Q: The target is a DUF2190 domain-containing protein from bacterium BRH_c32: MFTEQPGIVVNHKVTVAMSKGAFVNLAGDGVPMNVKGLGVVIADTSAGDAAPVVINGIAMVTSGGAIAVGDPVISDMMGRAVVQGAVDTKHIMGYALDAAAGSNNMIRIRLV

The starting antibody Fv is: VH: QVQLQQSGTELKKPGASVKISCKATGYTITRYIMEWIKQRPGHGLEWIGEIYLLEDETNYNENFKGKATFTANTSSNTVYMQLSSLTSEDSAVYYCARYAPYIGLDYWGQGTLVTVSA VL: DIVMTQSQKFMSTSVGDRVSVTCKASQNIYGNIAWYQEKPGQSPKTLIYSDNKRASGVPDRFTGSASGTDFTLTITNVQSEDLAEYFCQQLYNFPYTFGGGTKLEIK

This is the structural model for those sequences.
Amino acid sequence: MFTEQPGIVVNHKVTVAMSKGAFVNLAGDGVPMNVKGLGVVIADTSAGDAAPVVINGIAMVTSGGAIAVGDPVISDMMGRAVVQGAVDTKHIMGYALDAAAGSNNMIRIRLV
Amino acid sequence: QVQLQQSGTELKKPGASVKISCKATGYTITRYIMEWIKQRPGHGLEWIGEIYLLEDETNYNENFKGKATFTANTSSNTVYMQLSSLTSEDSAVYYCARYAPYIGLDYWGQGTLVTVSA
Amino acid sequence: DIVMTQSQKFMSTSVGDRVSVTCKASQNIYGNIAWYQEKPGQSPKTLIYSDNKRASGVPDRFTGSASGTDFTLTITNVQSEDLAEYFCQQLYNFPYTFGGGTKLEIK
């Protein structure tokens, strides 16, 4: 079992409740599909509070579906990691270090 | 309270252009994606594209590249869609809608009817 | 493009019934789907997002579910105000395509 290895953690105000392992954007809410986010929330945080967010290093993220080691990942609508769609590489949040067989598995990603 | 108020009905001739406004209240247009959707009677809903001012990005459905153009005026908190070279196939109701993370399209404008006839 | 197919264009039901509106994606969309209600003379309203989450103010009788690429909007205890057309939309990859719609008629 591996854990996160954060490089940089910032406190970032969230506008919606955020669960540990969710992607978060600059505005403090979920990352839209096909948009690059700020990082990964590492503690459950109530709306209006500051969340600890890993913006660099290795983060533990909730999977949104099947993922293979090395897959480029983006945020889905729920802040989970899903394999990047085919069209655009500039919005990749990171690369998977662990595989996931399906959704709702905590996996390591190397944030980019 | 979030609200999207669109400009009124447009009657246009083929070959003309039209610019539809979508004025947002209750939030700042730079913080959320604005989506545009076309609805022709009996044809359902068709995604035109989106503008994301925070990231300076626009994304168009390939079918609307060259047809639709998105612009914004941040001081009036208004997003615009211009449709060029109008044909009868452009006759439709056009919606703006806000994309909110986790939710998708959470607030919709009231729609703007565009009628193109000779 | 990802094709969203609503195979039933029309459905008829009675107050109190249970109905299911289906939508099939042409590829995996990882639950990135929304459902919309368009009542006559009104703009669309978001009912369900992210597969199974209800939008604010949407009654509990509306539920979303998924099995692979098959998505279902279920309405229990149908009410007369549920007379509407229902659309699914995938929000996974551009263009964000809609299903063709299912018109629900209430007797």
């Amino acid at each position: 079992m591996f854990t996160e290895q954060p490089g940089i953690v910032v406190n970032h105000k969230v506008t919606v409740a955020m669960s540990k392992g969710a992607f978060v954007n600059l505005a403090g809410d979920g990352v839209p599909m096909n948009v690059k986010g700020l990082g990964v929330v590492i503690a459950d945080t109530s709306a209006g509070d500051a969340a600890p967010v890993v913006i660099n290093g290795i983060a533990m993220v909730t999977s949104g579906g099947a993922i293979a080691v090395g897959d480029p990942v983006i945020s889905d609508m729920m802040g989970r990691a899903v394999v990047q769609g085919a069209v655009d590489t500039k919005h990749i949040m990171g690369y998977a270090l662990d595989a996931a067989a399906g959704s709702n598995n905590m996996i390591r990603i190397r944030l980019v | 309270q979030v609200q999207l108020q669109q400009s009124g009905t447009e009657l246009k001739k083929p070959g003309a252009s039209v610019k539809i406004s979508c004025k947002a209240t209750g939030y700042t247009i730079t913080r959320y994606i604005m989506e545009w959707i076309k609805q022709r009677p009996g044809h359902g809903l068709e995604w035109i594209g989106e503008i994301y001012l925070l990231e300076d990005e626009t994304n168009y459905n390939e079918n609307f590249k060259g047809k639709a153009t998105f612009t914004a005026n941040t001081s009036s908190n208004t997003v615009y869609m211009q449709l060029s070279s109008l044909t009868s196939e452009d006759s439709a109701v056009y919606y703006c809608a806000r994309y909110a993370p986790y939710i998708g399209l959470d607030y919709w404008g009231q729609g703007t009817l565009v009628t193109v006839s000779a | 493009d990802i094709v969203m197919t609503q195979s039933q264009k029309f459905m008829s039901t009675s107050v109190g019934d249970r109905v299911s509106v289906t939508c099939k994606a042409s590829q995996n969309i990882y639950g990135n789907i929304a459902w919309y209600q368009e009542k006559p003379g009104q703009s669309p309203k978001t009912l369900i997002y992210s597969d199974n989450k209800r939008a604010s103010g949407v009654p509990d009788r509306f539920t979303g579910s998924a099995s692979g690429t098959d998505f279902t909007l279920t309405i229990t205890n149908v009410q007369s105000e549920d007379l509407a057309e229902y659309f699914c939309q995938q929000l996974y990859n551009f263009p964000y395509t809609f299903g063709g719609g299912t018109k629900l008629e209430i007797k």

A: All structures and outcomes here come from comparing computed predictions, not from measurements.

Q: Numbering each chain sequentially, heavy-chain Ile33 rests against target Pro32. Does Ile33Trp hurt binding?

A: Yes, it is predicted to. Tryptophan reaches target Val35 as well as Pro32, but hydrogen bonds from other binder residues to target Met33 and Asn34 disappear. The large ring probably nudges its neighbours out of place, and the starting design remains the parent.

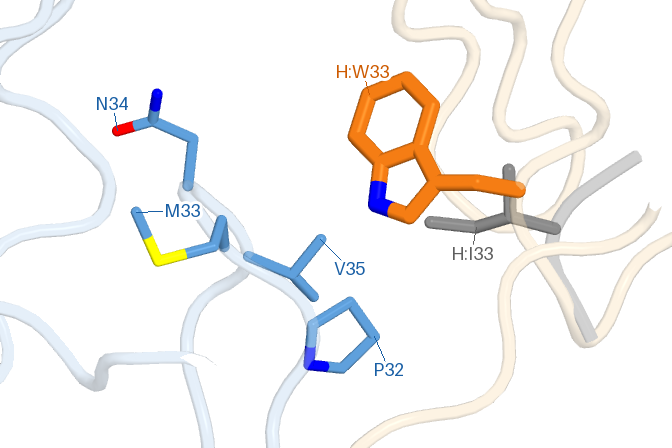
Heavy-chain Ile33Trp, with the old side chain gray, the new one orange, and target Pro32, Met33, Asn34 and Val35 blue. The close-ups each come from a single predicted structure, whose polar contacts are dashed; the description keeps to bonds found in a majority of the models.

Q: At that same contact with target Pro32, does heavy-chain Ile33Phe make a better binder?

A: No, a worse one is predicted. The complex has no reliable pose from which to read contacts, though an aromatic ring may again be too bulky.

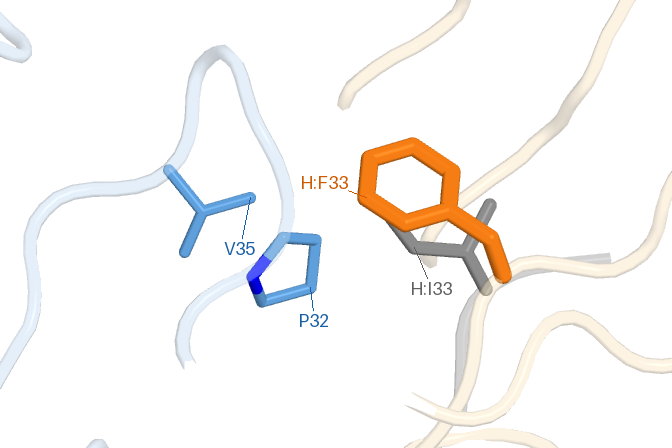
Heavy-chain Ile33Phe beside target Pro32 and Val35.

Q: Heavy-chain Arg31 hydrogen-bonds to the backbone of target Ala27. Does Arg31Phe favour or disfavour binding?

A: It does neither in the prediction, so arginine stays. Phenylalanine finds no stable partner, while light-chain Asn93 gains contact with target Ala86. The lost hydrogen bond seems either dispensable or compensated.

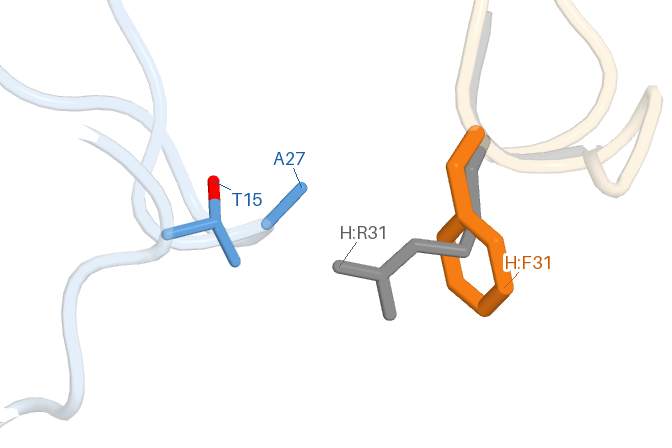
Heavy-chain Arg31Phe with target Thr15 and Ala27.

Q: Might heavy-chain Ile33Val, which shortens the side chain touching target Pro32, bind more poorly?

A: No, predicted binding is similar, and the parent stands. Valine still meets target Pro32, so a slightly smaller aliphatic group apparently suffices.

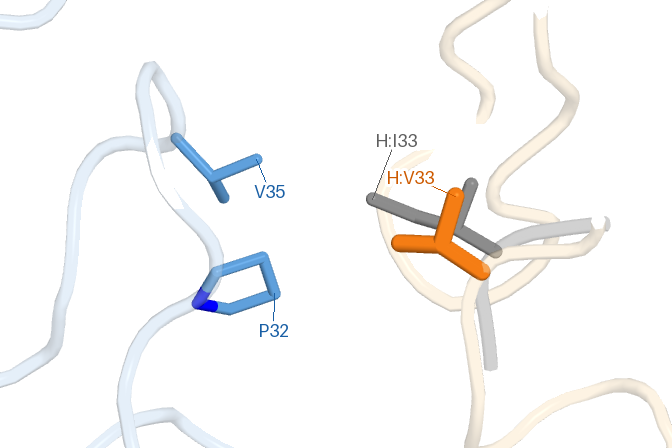
Heavy-chain Ile33Val near target Pro32 and Val35.

Q: Light-chain Tyr92 lies against target Met33 and Gly85, hydrogen-bonds to the target's Val83 backbone, and bonds through its own backbone to target Asn34. I only have budget for improvements. Does Tyr92Val qualify?

A: It doesn't; predicted binding goes down. The pose is too uncertain to interpret, but valine plausibly lacks the reach of the ring and its hydroxyl.

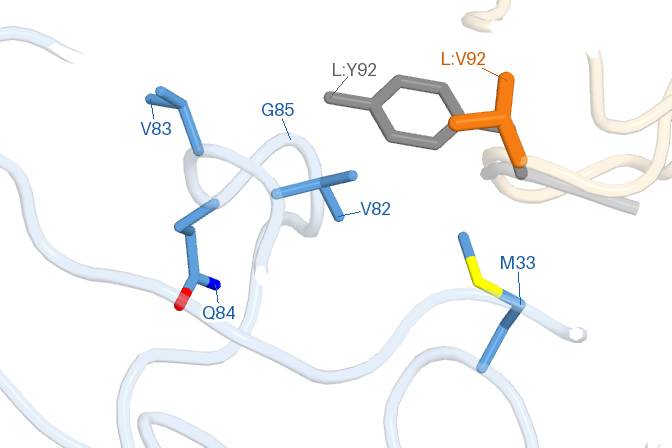
Light-chain Tyr92Val with target Met33 and Val82 through Gly85.

Q: Heavy-chain Pro101 sits against target Asp29, Gly30 and Pro32. Does Pro101Ile hurt binding?

A: Yes, modelled binding weakens. Isoleucine trades target Pro32 for Met77, and heavy-chain Tyr99 and light-chain Tyr92 and Tyr96 lose hydrogen bonds to target Met33 or Asn34. Proline's rigidity may hold the loop in a shape that supports those bonds.

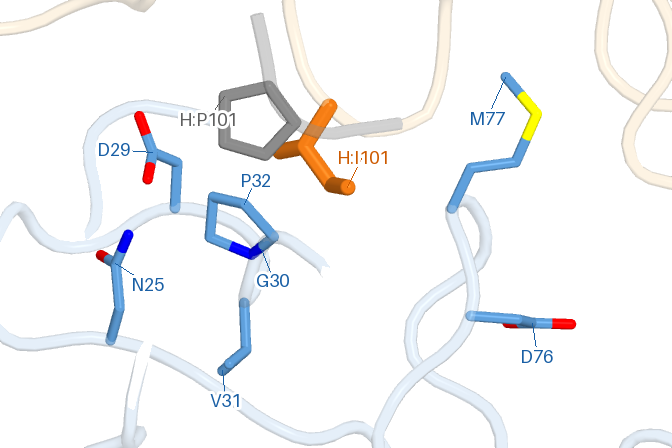
Heavy-chain Pro101Ile among target residues including Asp29, Gly30, Pro32 and Met77.

Q: Heavy-chain Gly104 only grazes target Met77. Does Gly104Ile make a better binder?

A: Yes, by prediction it does, and this becomes the parent. Isoleucine presses against target Met77, probably filling space beside that nonpolar side chain. Heavy-chain Glu55 also gains contact with target Val35, and light-chain Ser50 and Asn93 with target Met77 and Ala86, respectively.

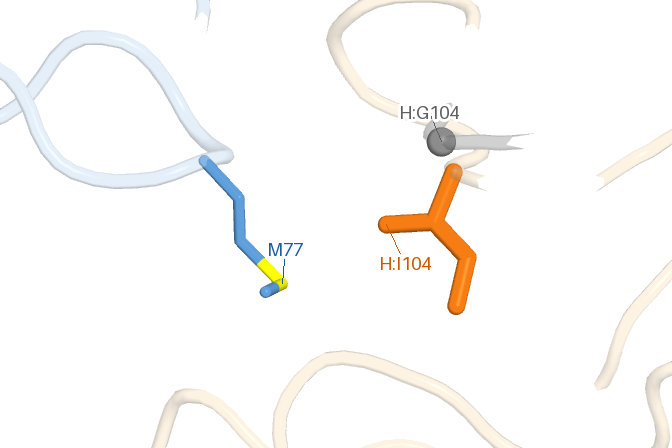
Heavy-chain Gly104Ile beside target Met77.

Q: Heavy-chain Tyr102 contacts target Gly30, Met77 and Met78, with a backbone-to-backbone hydrogen bond to Met77. Does Tyr102Leu favour or disfavour binding?

A: Neither, as modelled, so tyrosine stays. Leucine loses the packing against target Met77 but keeps the rest, and heavy-chain Pro101 picks up target Asp29. A sizeable nonpolar side chain seems enough, and the backbone bond needs no ring.

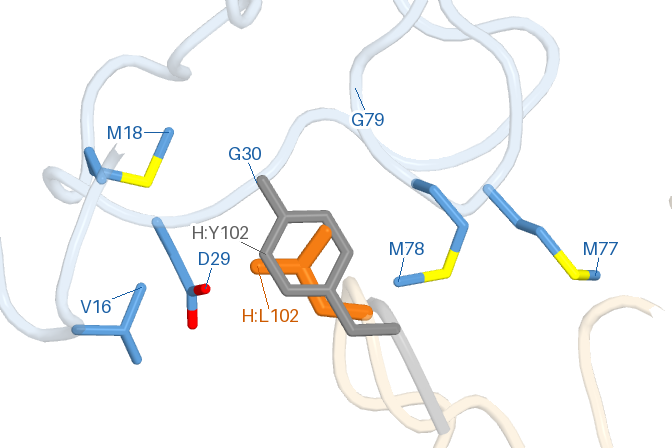
Heavy-chain Tyr102Leu among target residues including Gly30, Met77 and Met78.

Q: In this parent, light-chain Tyr96 hydrogen-bonds to target Asn34. Might Tyr96Arg bind more poorly?

A: No, it is expected to bind better and is carried forward. Arginine bonds to the backbone of target Met33 instead, where its flexible, charged donor group may suit a carbonyl oxygen. That apparently outweighs lost contacts from heavy-chain Tyr102 to target Met77 and light-chain Asn93 to target Ala86.

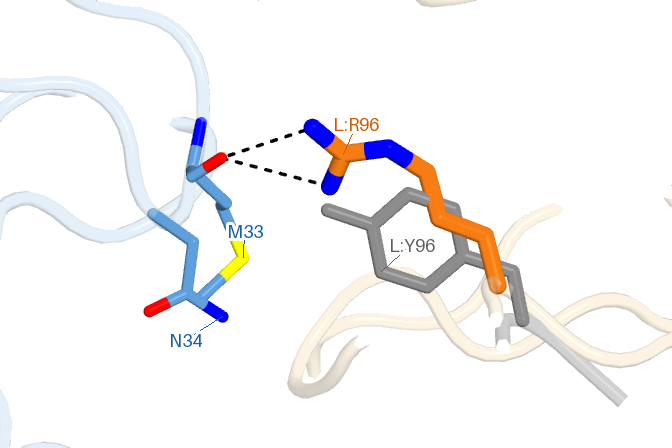
Light-chain Tyr96Arg with target Met33 and Asn34.

Q: Heavy-chain Glu57 touches and hydrogen-bonds to target His91. Does Glu57Asp earn a place in my budget?

A: It doesn't; predicted binding is flat. Aspartate keeps the hydrogen bond and forms a salt bridge with target Lys90. Amid other shifts, however, heavy-chain Arg31 loses a salt bridge with target Asp29, and heavy-chain Tyr102 its backbone bond to target Met77. Gains and losses may cancel.

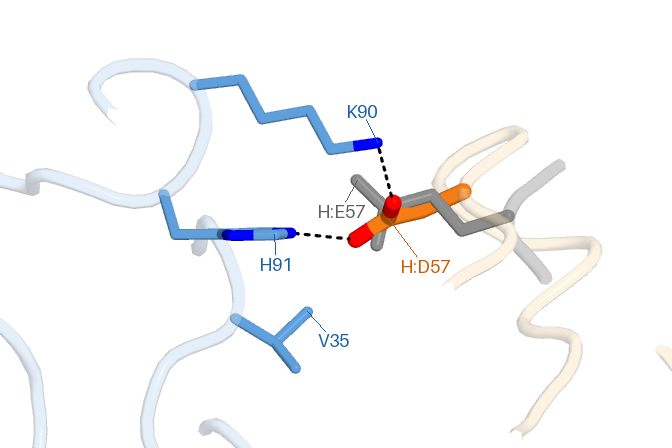
Heavy-chain Glu57Asp with target Val35, Lys90 and His91.

Q: Heavy-chain Ile33 still rests on target Pro32. Does Ile33Thr hurt binding?

A: Yes, computed binding suffers. Threonine hardly reaches target Pro32, and despite added packing elsewhere, the salt bridge from heavy-chain Arg31 to target Asp29 goes. Since similarly sized valine is tolerated in an earlier parent, polarity is the likely problem.

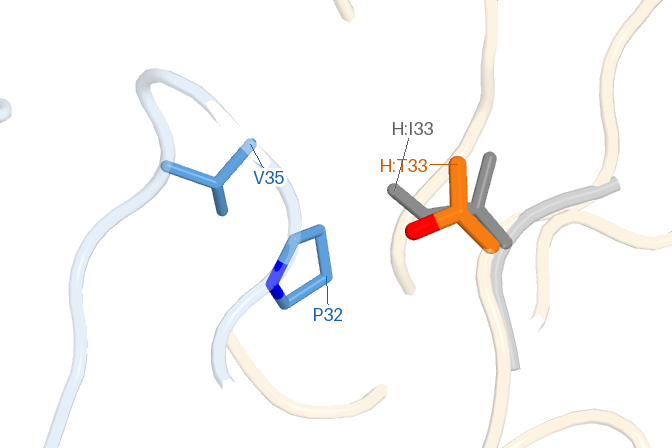
Heavy-chain Ile33Thr near target Pro32 and Val35.

Q: Light-chain Leu91 leans on target Met77. Does Leu91Pro make a better binder?

A: Yes, the prediction improves, giving a new parent. Proline touches both target Met33 and Met77, and heavy-chain Tyr102 regains its packing on the latter. A snugger fit around the methionines may outweigh the lost backbone bonds from heavy-chain Tyr102 to target Met77 and light-chain Tyr92 to target Asn34.

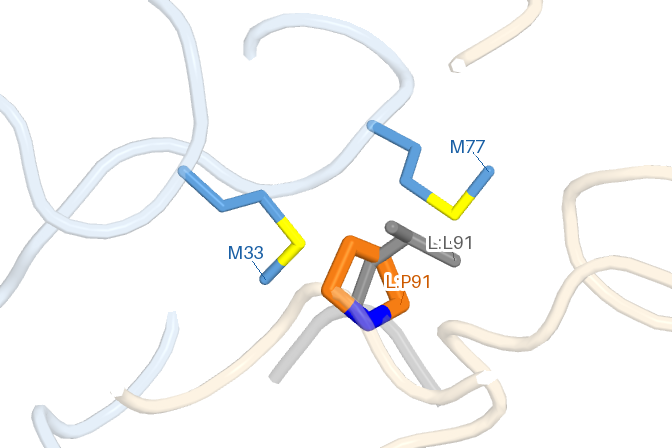
Light-chain Leu91Pro with target Met33 and Met77.

Q: Does heavy-chain Ile33Arg, at the contact with target Pro32, favour or disfavour binding?

A: It strongly disfavours predicted binding. No dependable pose emerges, but a long, charged side chain presumably fits poorly at a compact nonpolar contact.

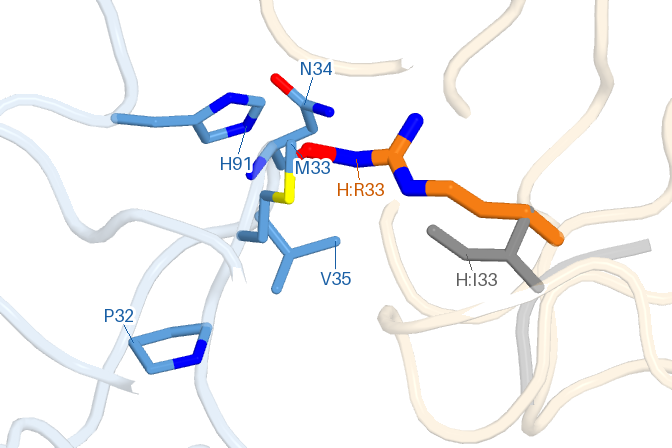
Heavy-chain Ile33Arg with target Pro32 through Val35 and His91.

Q: Light-chain Tyr92 now contacts target Met33, Ile74 and Gly85 and hydrogen-bonds to the target backbone at Val83 and Gly85. Might Tyr92Ser bind more poorly?

A: Yes, far poorer binding is expected. Serine merely brushes target Met33, and light-chain Asn32 and Ser50 each lose an interaction with target Met77. Taken with the valine step, this suggests that the long aromatic side chain matters and a hydroxyl alone cannot replace it.

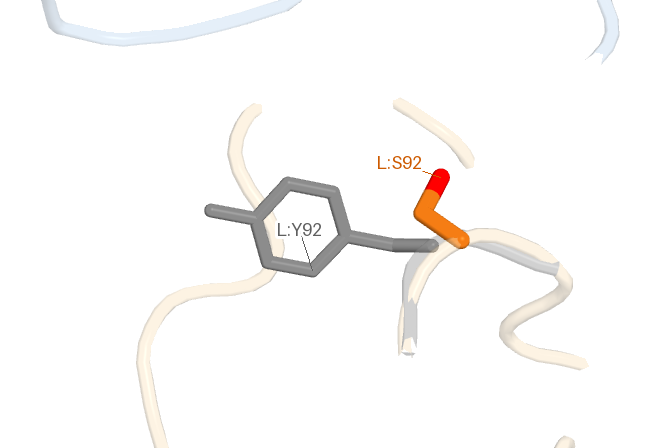
Light-chain Tyr92Ser, with the old binder laid onto the new pose and no target residue drawn.

Q: Heavy-chain Ile33Leu changes the branching of the side chain against target Pro32. Does that mutation qualify for my budget?

A: It doesn't; modelled binding is level, so isoleucine stays. Leucine keeps the contact, although light-chain Ser50 loses touch with target Met77. Modest size and aliphatic character seem to matter more than exact shape.

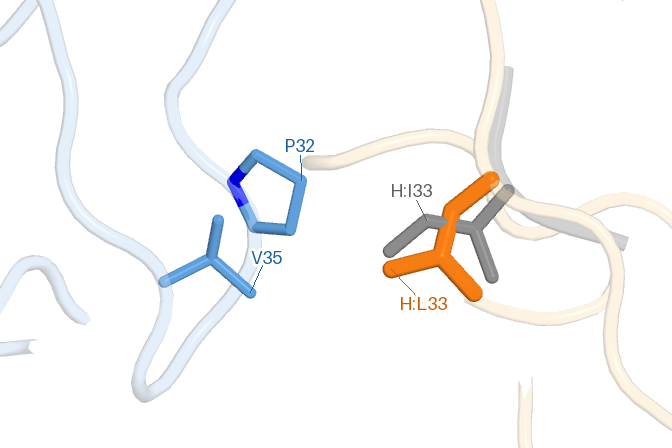
Heavy-chain Ile33Leu beside target Pro32 and Val35.

Q: Heavy-chain Glu57 still touches and hydrogen-bonds to target His91. Does Glu57Asp hurt binding in the current parent?

A: No, it is predicted to help and is kept. Aspartate retains both interactions and adds the salt bridge with target Lys90, this time with no losses elsewhere. That may explain why the same mutation fares differently in this parent.

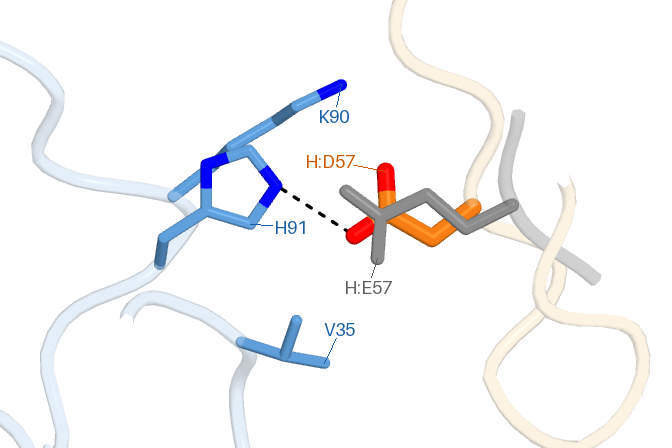
Heavy-chain Glu57Asp near target Val35, Lys90 and His91.

Q: Which design is best overall?

A: The one carrying heavy-chain Glu57Asp/Gly104Ile and light-chain Leu91Pro/Tyr96Arg. Its interface is confidently modelled, and it is predicted to bind far better than the start.

Its sequence is: VH: QVQLQQSGTELKKPGASVKISCKATGYTITRYIMEWIKQRPGHGLEWIGEIYLLEDDTNYNENFKGKATFTANTSSNTVYMQLSSLTSEDSAVYYCARYAPYIILDYWGQGTLVTVSA VL: DIVMTQSQKFMSTSVGDRVSVTCKASQNIYGNIAWYQEKPGQSPKTLIYSDNKRASGVPDRFTGSASGTDFTLTITNVQSEDLAEYFCQQPYNFPRTFGGGTKLEIK

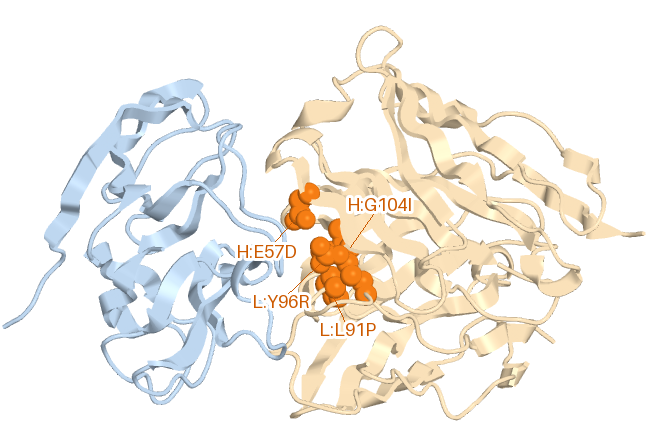
The whole final complex, with the target pale blue, the binder pale orange and side chains that differ from the start as orange spheres.

Q: What does this target want from a binder?

A: The predictions favour nonpolar packing around target Met33 and Met77, from heavy-chain Ile104, light-chain Pro91, and tyrosine or leucine at heavy-chain 102. Target Pro32 is best met by isoleucine, valine or leucine at heavy-chain 33, and light-chain Tyr92 supplies both a broad ring and hydrogen bonds to the target backbone.

Among polar contacts, they favour light-chain Arg96 joining heavy-chain Tyr99 at the backbone of target Met33. Heavy-chain Asp57 suits target Lys90 and His91, apparently provided the other contacts hold.

They argue against aromatic, polar or charged residues at heavy-chain 33, shrinking light-chain Tyr92, and exchanging the rigid heavy-chain Pro101 for isoleucine.